A helical minibinder against a VOC family protein from Acinetobacter

An exposed strand presents a mixed chemical problem: its backbone offers hydrogen bonds, while its nonpolar side chains need cover from water. On this VOC family protein from Acinetobacter, such a stretch lay among helices and loops bearing both acidic and basic groups. A binder had to accommodate all of them from a helical face.

Target sequence: MSKDVFAWKPHHGGISVADLDESIAWYCNYLGFELEKKQFIEQIPAQIAFIQRGDFRIELFELPNAQPLPDERRMPNLDVQTHGHKHLCFAVQDAKQAFAELREKNADIVFEAVIGGTAMGFLRDNTGNLIELIEYPDLWNNEGTAE

Starting sequence of the 63-residue binder: MTREEAIAEIKKNYKELVMQYGWMLEYLVKSGSPDEEIEELLENFEKNLENFAKKAKRMLEEA

Here is the predicted structure of the unmutated complex.
Amino acid sequence: MSKDVFAWKPHHGGISVADLDESIAWYCNYLGFELEKKQFIEQIPAQIAFIQRGDFRIELFELPNAQPLPDERRMPNLDVQTHGHKHLCFAVQDAKQAFAELREKNADIVFEAVIGGTAMGFLRDNTGNLIELIEYPDLWNNEGTAE
Amino acid sequence: MTREEAIAEIKKNYKELVMQYGWMLEYLVKSGSPDEEIEELLENFEKNLENFAKKAKRMLEEA
């Protein structure tokens, strides 16, 4: 490697939502997260929650005066045209099957495609935040259990 | 929501769906993607349109 860095691992992404309990339920029901903890921070005030799947977490924020997601941030090709954090992405073993299951649950699917041989797509959560799913089965071959 | 509000939301959702798939089509064609990937994009567009129509029907029934 050309450079050394300190050790780190992914821990969480942050997402602001319109209704904390509804979003916890959405992520649990649609993407198989589990509630880790909820916390009210009196000093702000703010409601937050950590939801977890495996070693990764989402930090959900509900603030009373948060503004709705702007329309341009609802479409991936427009959203990337401003600086900042855009969307979270989760790998799946079979993207066609994942989107078929999401479709049966009436998820808000933005689009599905195959790009350079890689199946992928976007959906929106219940607040309209963009989420990407990408077919990347190799992660299951390397789950810390070598051959 | 009123019927007029439902119609406005349906129009917005339709515009978003068509624009997003239009941009993806342009991207795949201009980047030289294989025909089978372009065809799959168009098949996925048809599936999304079917879901859009079902959602639009529910919204009007509930308005």

All structures and changes in binding described here came from computation, not experiment.

In the starting model, the binder's first helix laid Gln20, Tyr21 and Met24 against the target's Phe111, while binder Lys12 and Glu16 formed salt bridges with target Asp71 and Arg74, respectively. The second helix followed the target from Gly117 back to Arg103. Each candidate was built on the reference, initially this design, and its mutations were kept only if it ranked higher. Mutations always refer to the binder.

Q20M was predicted to keep binding steady. Gln20 had packed against the target's Pro76, Val110 and Phe111 and hydrogen-bonded to Asn77. Methionine gave up that bond but extended the packing to Met75 and Asn77, while binder Trp23 lost touch with target Met75 and Leu78. Gains and losses may have cancelled, and the reference stayed unchanged.

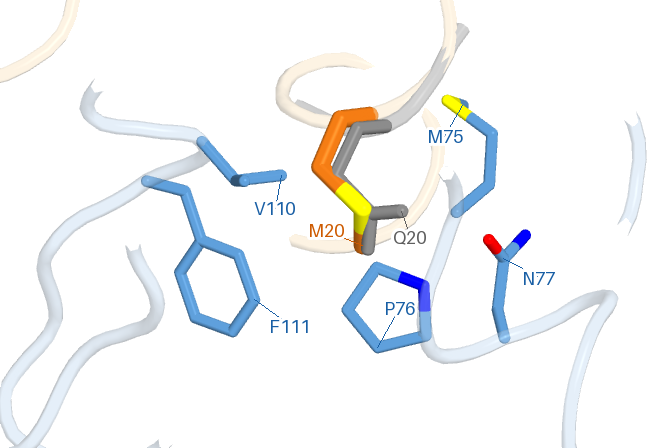
Q20M beside target Met75, Pro76, Asn77, Val110 and Phe111, with the old side chain gray, the new one orange and the target's residues blue. Here and below, any dashes link polar atoms that lie close in one sampled model; the text counts only contacts that most of the models share.

With L41N, the modelled association seemed to deteriorate. Leu41, on the second helix, had rested on the target's Ala113, and the variant could not be placed with confidence. An alanine methyl group offers an amide no hydrogen bond, so the site probably needed nonpolar cover.

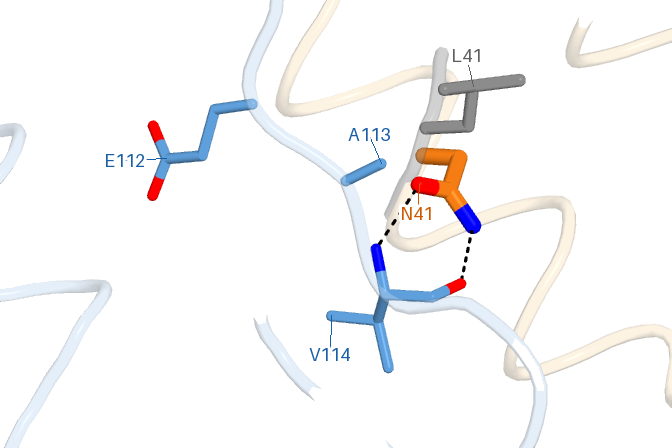
L41N near target Glu112, Ala113 and Val114.

For R58H, the predicted verdict was an equivalent binder. Arg58, near the end of the second helix, had only grazed the target's Asn106, and histidine made no lasting contact. Binder Lys55 gained a hydrogen bond to the backbone of target Ala107. Position 58 appeared peripheral, and arginine was retained.

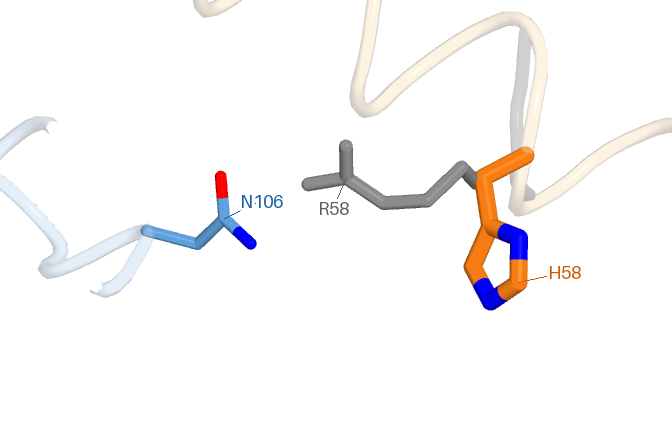
R58H near target Asn106.

Variant N44Q behaved in the model as a compromised binder. Asn44 had lain against the target's Glu112 and hydrogen-bonded to its backbone; with glutamine, no reliable arrangement emerged. Both carry an amide, suggesting that the extra methylene spoiled a fit that depended on reach.

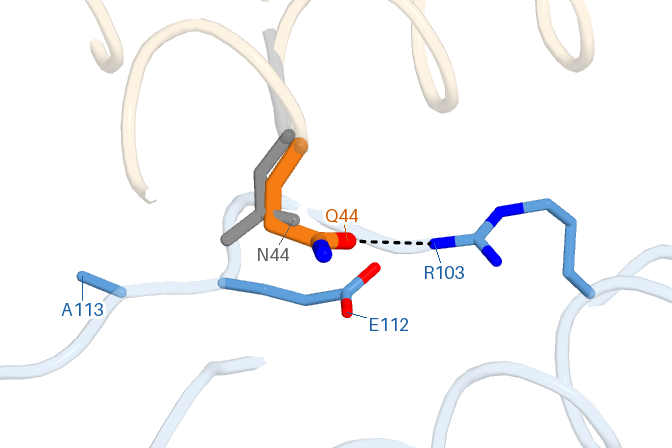
N44Q near target Arg103, Glu112 and Ala113.

When K55R was modelled, the complex was stabilized. Lys55 had held no stable contact. Arginine packed along the target's loop at Asn106, Ala107 and Asp108, hydrogen-bonded to the Asn106 backbone and formed a salt bridge with Asp108. Binder Asn13 and Asn51 also gained hydrogen bonds. With the charge unchanged, the benefit plausibly came from the longer, broader guanidinium side chain, which can serve several acceptors at once. This candidate became the reference.

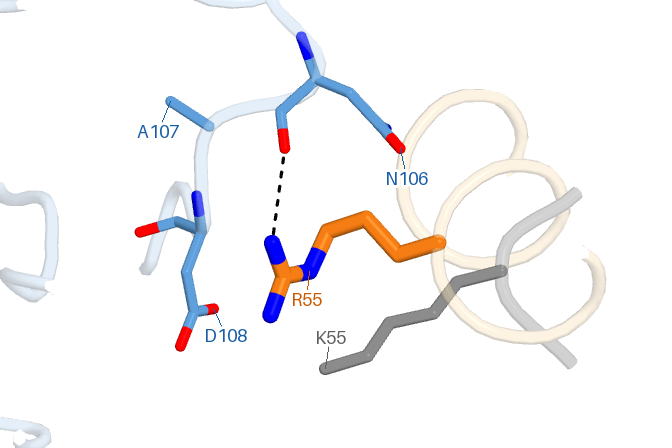
K55R beside target Asn106, Ala107 and Asp108.

Here Y14L+E16D+E37D+N48Q lowered predicted binding sharply. Asp16 still touched the target's Met75 but lacked the glutamate's salt bridges to Arg74 and Arg124. Asp37 kept target Val114 but lost the packing on Ile115 and Gly116 and the backbone hydrogen bonds to Gly116 and Gly117. Gln48 kept a backbone bond to target Ile109 but not Val110, and position 14 stayed out of contact. The shortened acids probably fell short of their partners, although no single mutation could be blamed.

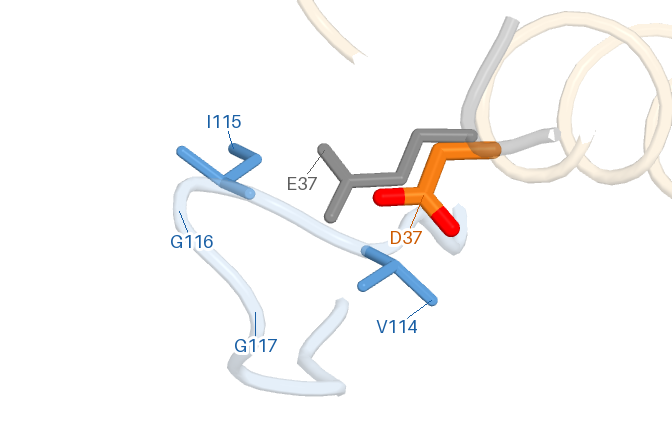
E37D beside target Val114, Ile115, Gly116 and Gly117.

With N51V, the computed association seemed to improve. Asn51 had packed on the target's Arg103 and hydrogen-bonded to Asn106 and the Ala107 backbone. Valine simply packed against Arg103 and Asn106, and binder Lys54 also came to rest on Asn106. Hydrogen bonds at an exposed edge compete with water, so compact nonpolar contact may have been worth more. The reference now carried K55R+N51V.

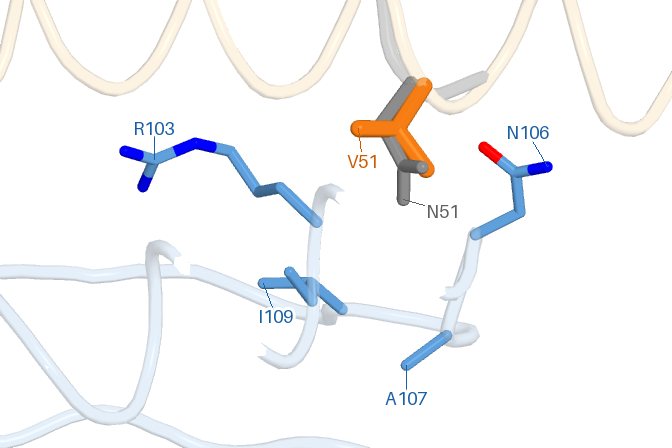
N51V among target Arg103, Asn106, Ala107 and Ile109.

The prediction for Q20M+E40R+V51Y+R55K was a severely impaired binder. Met20 packed as it had when tested alone, and Tyr51 added a hydrogen bond to the target's Ala107 backbone. However, Arg40 replaced the glutamate that had paired with target Lys96, and Lys55 merely brushed the loop that arginine had gripped. The two lost salt bridges were plausible causes, though neither was isolated here.

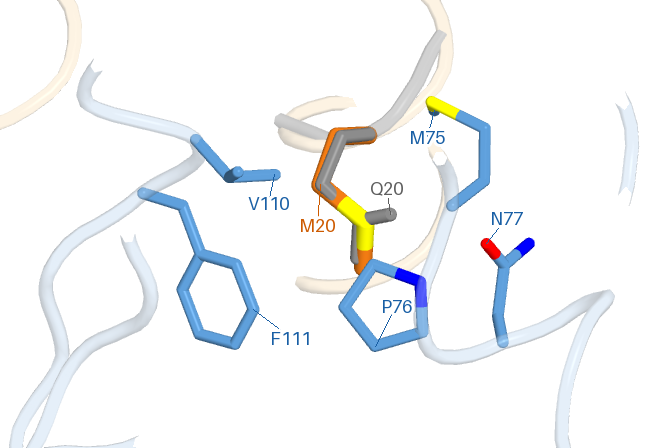
Q20M beside target Met75, Pro76, Asn77, Val110 and Phe111.

Variant N48Q+K54E+R55K+R58N was modelled as a badly compromised binder. Gln48 hydrogen-bonded to the backbone of target Ile109 and Val110, where Asn48 in this reference had only packed on Ile109. Positions 54, 55 and 58 all disengaged, and binder Val51 lost target Asn106. The new bonds apparently could not make up for releasing the loop from Asn106 to Asp108.

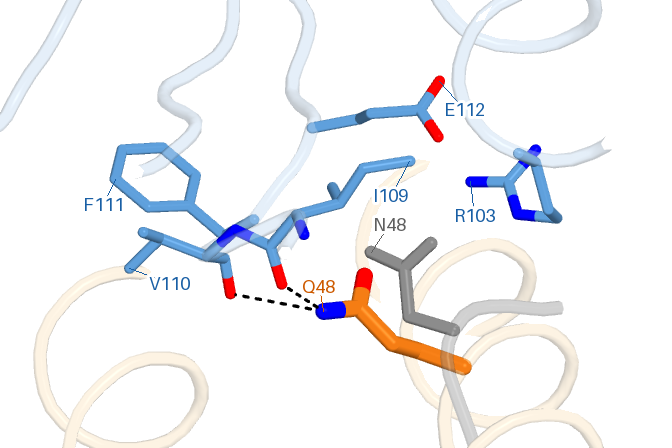
N48Q near target Arg103, Ile109, Val110, Phe111 and Glu112.

When Q20Y+M24L+R55K+R58Q was modelled, the complex was strongly destabilized. No dependable binding geometry was found, so new contacts could not be assigned. Gln20 and Met24 had both lain on the target's Phe111, where a rigid ring and a branched chain might have fitted poorly. Removing Arg55, which had bridged to target Asp108, could also have contributed.

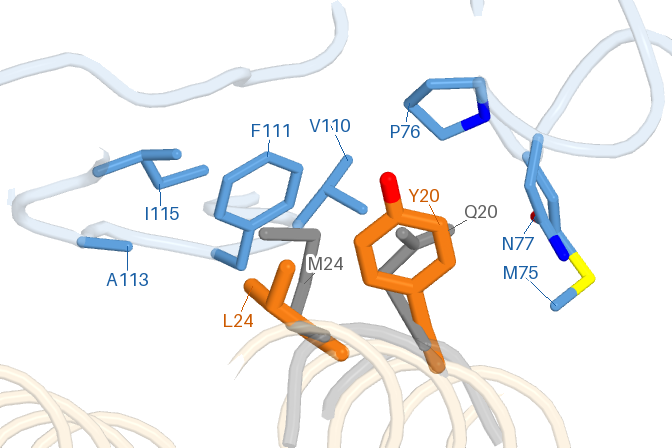
Q20Y+M24L near target Pro76, Asn77, Val110, Phe111 and Ile115.

Here L41K greatly lowered predicted binding, and the binder's placement became uncertain. Lysine brought a charge to the place where leucine had covered the target's Ala113, and shielding a charge from water is costly. Together with the asparagine result, this suggested that position 41 needed a hydrophobic side chain.

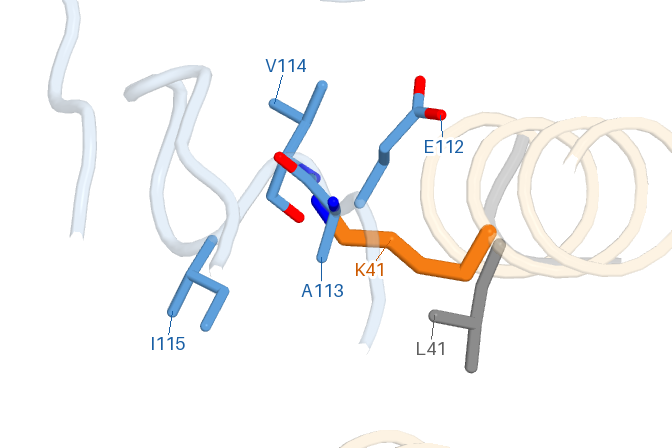
L41K, laid onto the earlier design's pose, near target Glu112, Ala113, Val114 and Ile115.

With Q20M+N48D+E50K, the predicted association seemed to strengthen. Asp48 kept its contact with the target's Ile109 and added a salt bridge to Arg103. Met20 again spread from target Met75 to Phe111, and position 50 made no persistent contact with either side chain. Binder Glu37 and Glu40 lost some packing, and Glu40 approached the like-charged target Glu112. Since Q20M alone had been neutral in the starting design, the new salt bridge was an attractive but unproven explanation. All three mutations entered the reference.

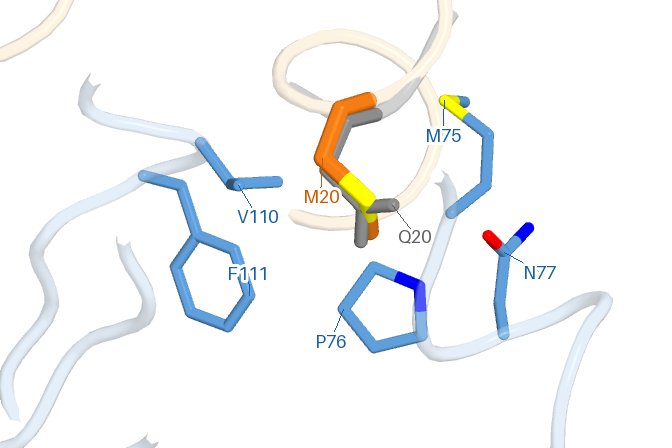
Q20M against target Met75, Pro76, Asn77, Val110 and Phe111.

For D48N+V51M+K54Q, the computed verdict was a much weaker binder. Asn48 hydrogen-bonded to the target's Ile109 backbone but surrendered the salt bridge with Arg103. Met51 touched the same residues as valine had, while Gln54 and binder Arg55 stopped packing on target Asn106. The result fitted a role for the acid at 48, although looser packing on the loop could also have mattered.

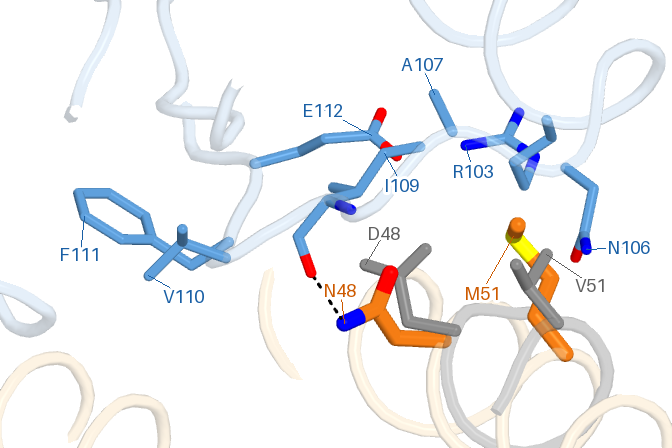
V51M+D48N near target Arg103, Asn106, Ala107, Ile109 and Val110.

Variant M20K+M24F+E37M+V51D was predicted to be a heavily compromised binder, with no trustworthy placement on the target. It put charges where Met20 had covered the patch around target Phe111 and where Val51 had packed on Arg103 and Asn106. It also enlarged position 24 and removed the carboxylate that had bonded to the target's Gly116 and Gly117 backbone. Any of these might have contributed.

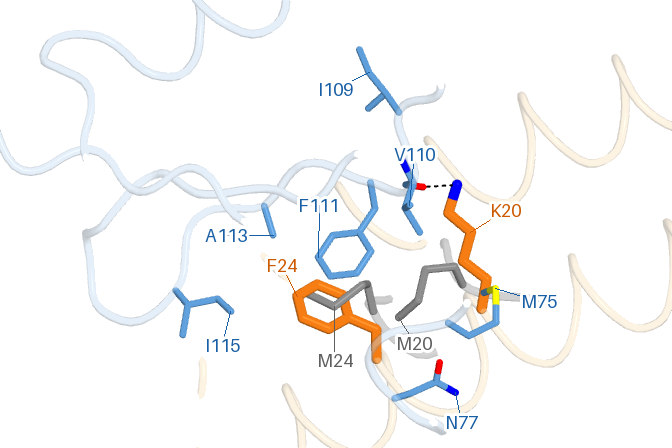
M20K+M24F near target Met75, Asn77, Val110, Phe111 and Ile115.

When Y14K+W23Y+M24V+Y27L was modelled, the complex was stabilized. Tyr23 packed on the target's Asn77 as tryptophan had, and Lys14 stayed clear of the target. Val24 kept Phe111 but lost Ile115, which Leu27 only skimmed and binder Leu28 now covered. Binder Glu37 lost its backbone hydrogen bonds. These contacts did not explain the gain, though smaller side chains may have let the first helix settle better. The candidate became the reference.

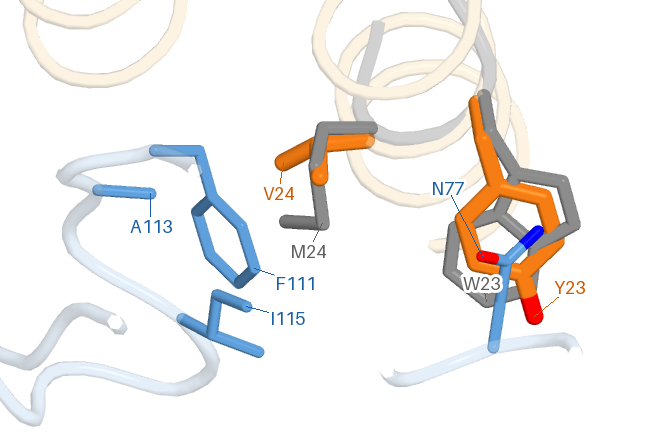
M24V+W23Y near target Asn77, Phe111, Ala113 and Ile115.

Here K47R lowered predicted binding. Both side chains lay against the target's Arg103 despite sharing its charge. Binder Glu37 regained its backbone bonds, but Arg55 lost its salt bridge and packing with target Asp108, and Val51 lost Asn106. The bulkier cation may have disturbed the helix's seating on that loop, and Lys47 was retained.

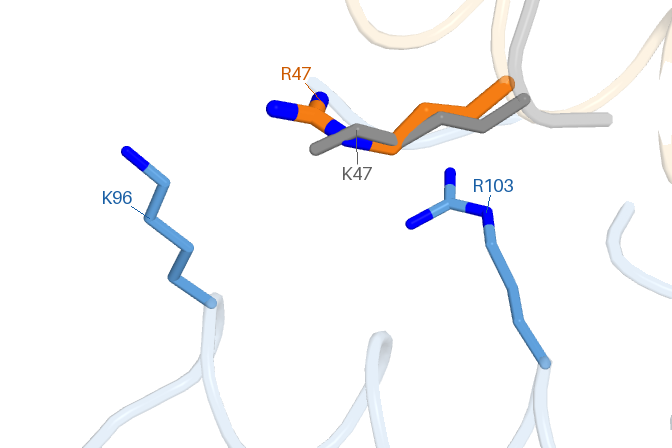
K47R near target Lys96 and Arg103.

The best design overall therefore carried Y14K+Q20M+W23Y+M24V+Y27L+N48D+E50K+N51V+K55R. It was predicted to bind far better than the starting design, with a confidently modelled interface.

Final sequence: MTREEAIAEIKKNKKELVMMYGYVLELLVKSGSPDEEIEELLENFEKDLKVFAKRAKRMLEEA

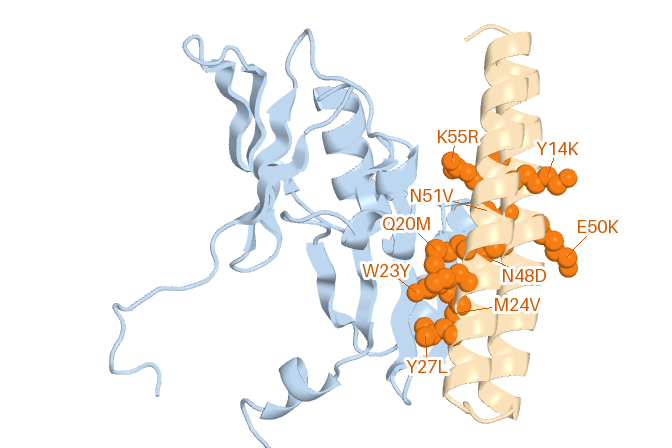
The final complex, with the target pale blue, the binder pale orange and the side chains that differ from the start as orange spheres.

The predictions favored a nonpolar center with well-placed polar groups around it. Binder Met20, Tyr21 and Val24 covered the target's Phe111, Leu28 covered Ile115, and Leu41 covered Ala113. Single mutations supported a hydrophobic residue at 41, the short amide of Asn44 for the Glu112 backbone, a compact valine at 51 against Arg103 and Asn106, and arginine at 55 for Asp108 and its loop. Evidence from combined mutations also favored aspartate at 48 for target Arg103 and the full reach of Glu16 for Arg74 and Arg124.

The models disfavored polar or charged residues at 41, a longer amide at 44 and arginine at 47. Shortened acids at 16 and 37, a return to lysine at 55, and lysine or tyrosine at 20 appeared only in combinations with poor predicted binding, so they warranted caution without individual blame. Position 58 tolerated histidine. Added hydrogen bonds were no guarantee of a predicted gain; what the target appeared to reward was a side chain whose length, shape and charge suited its immediate partner.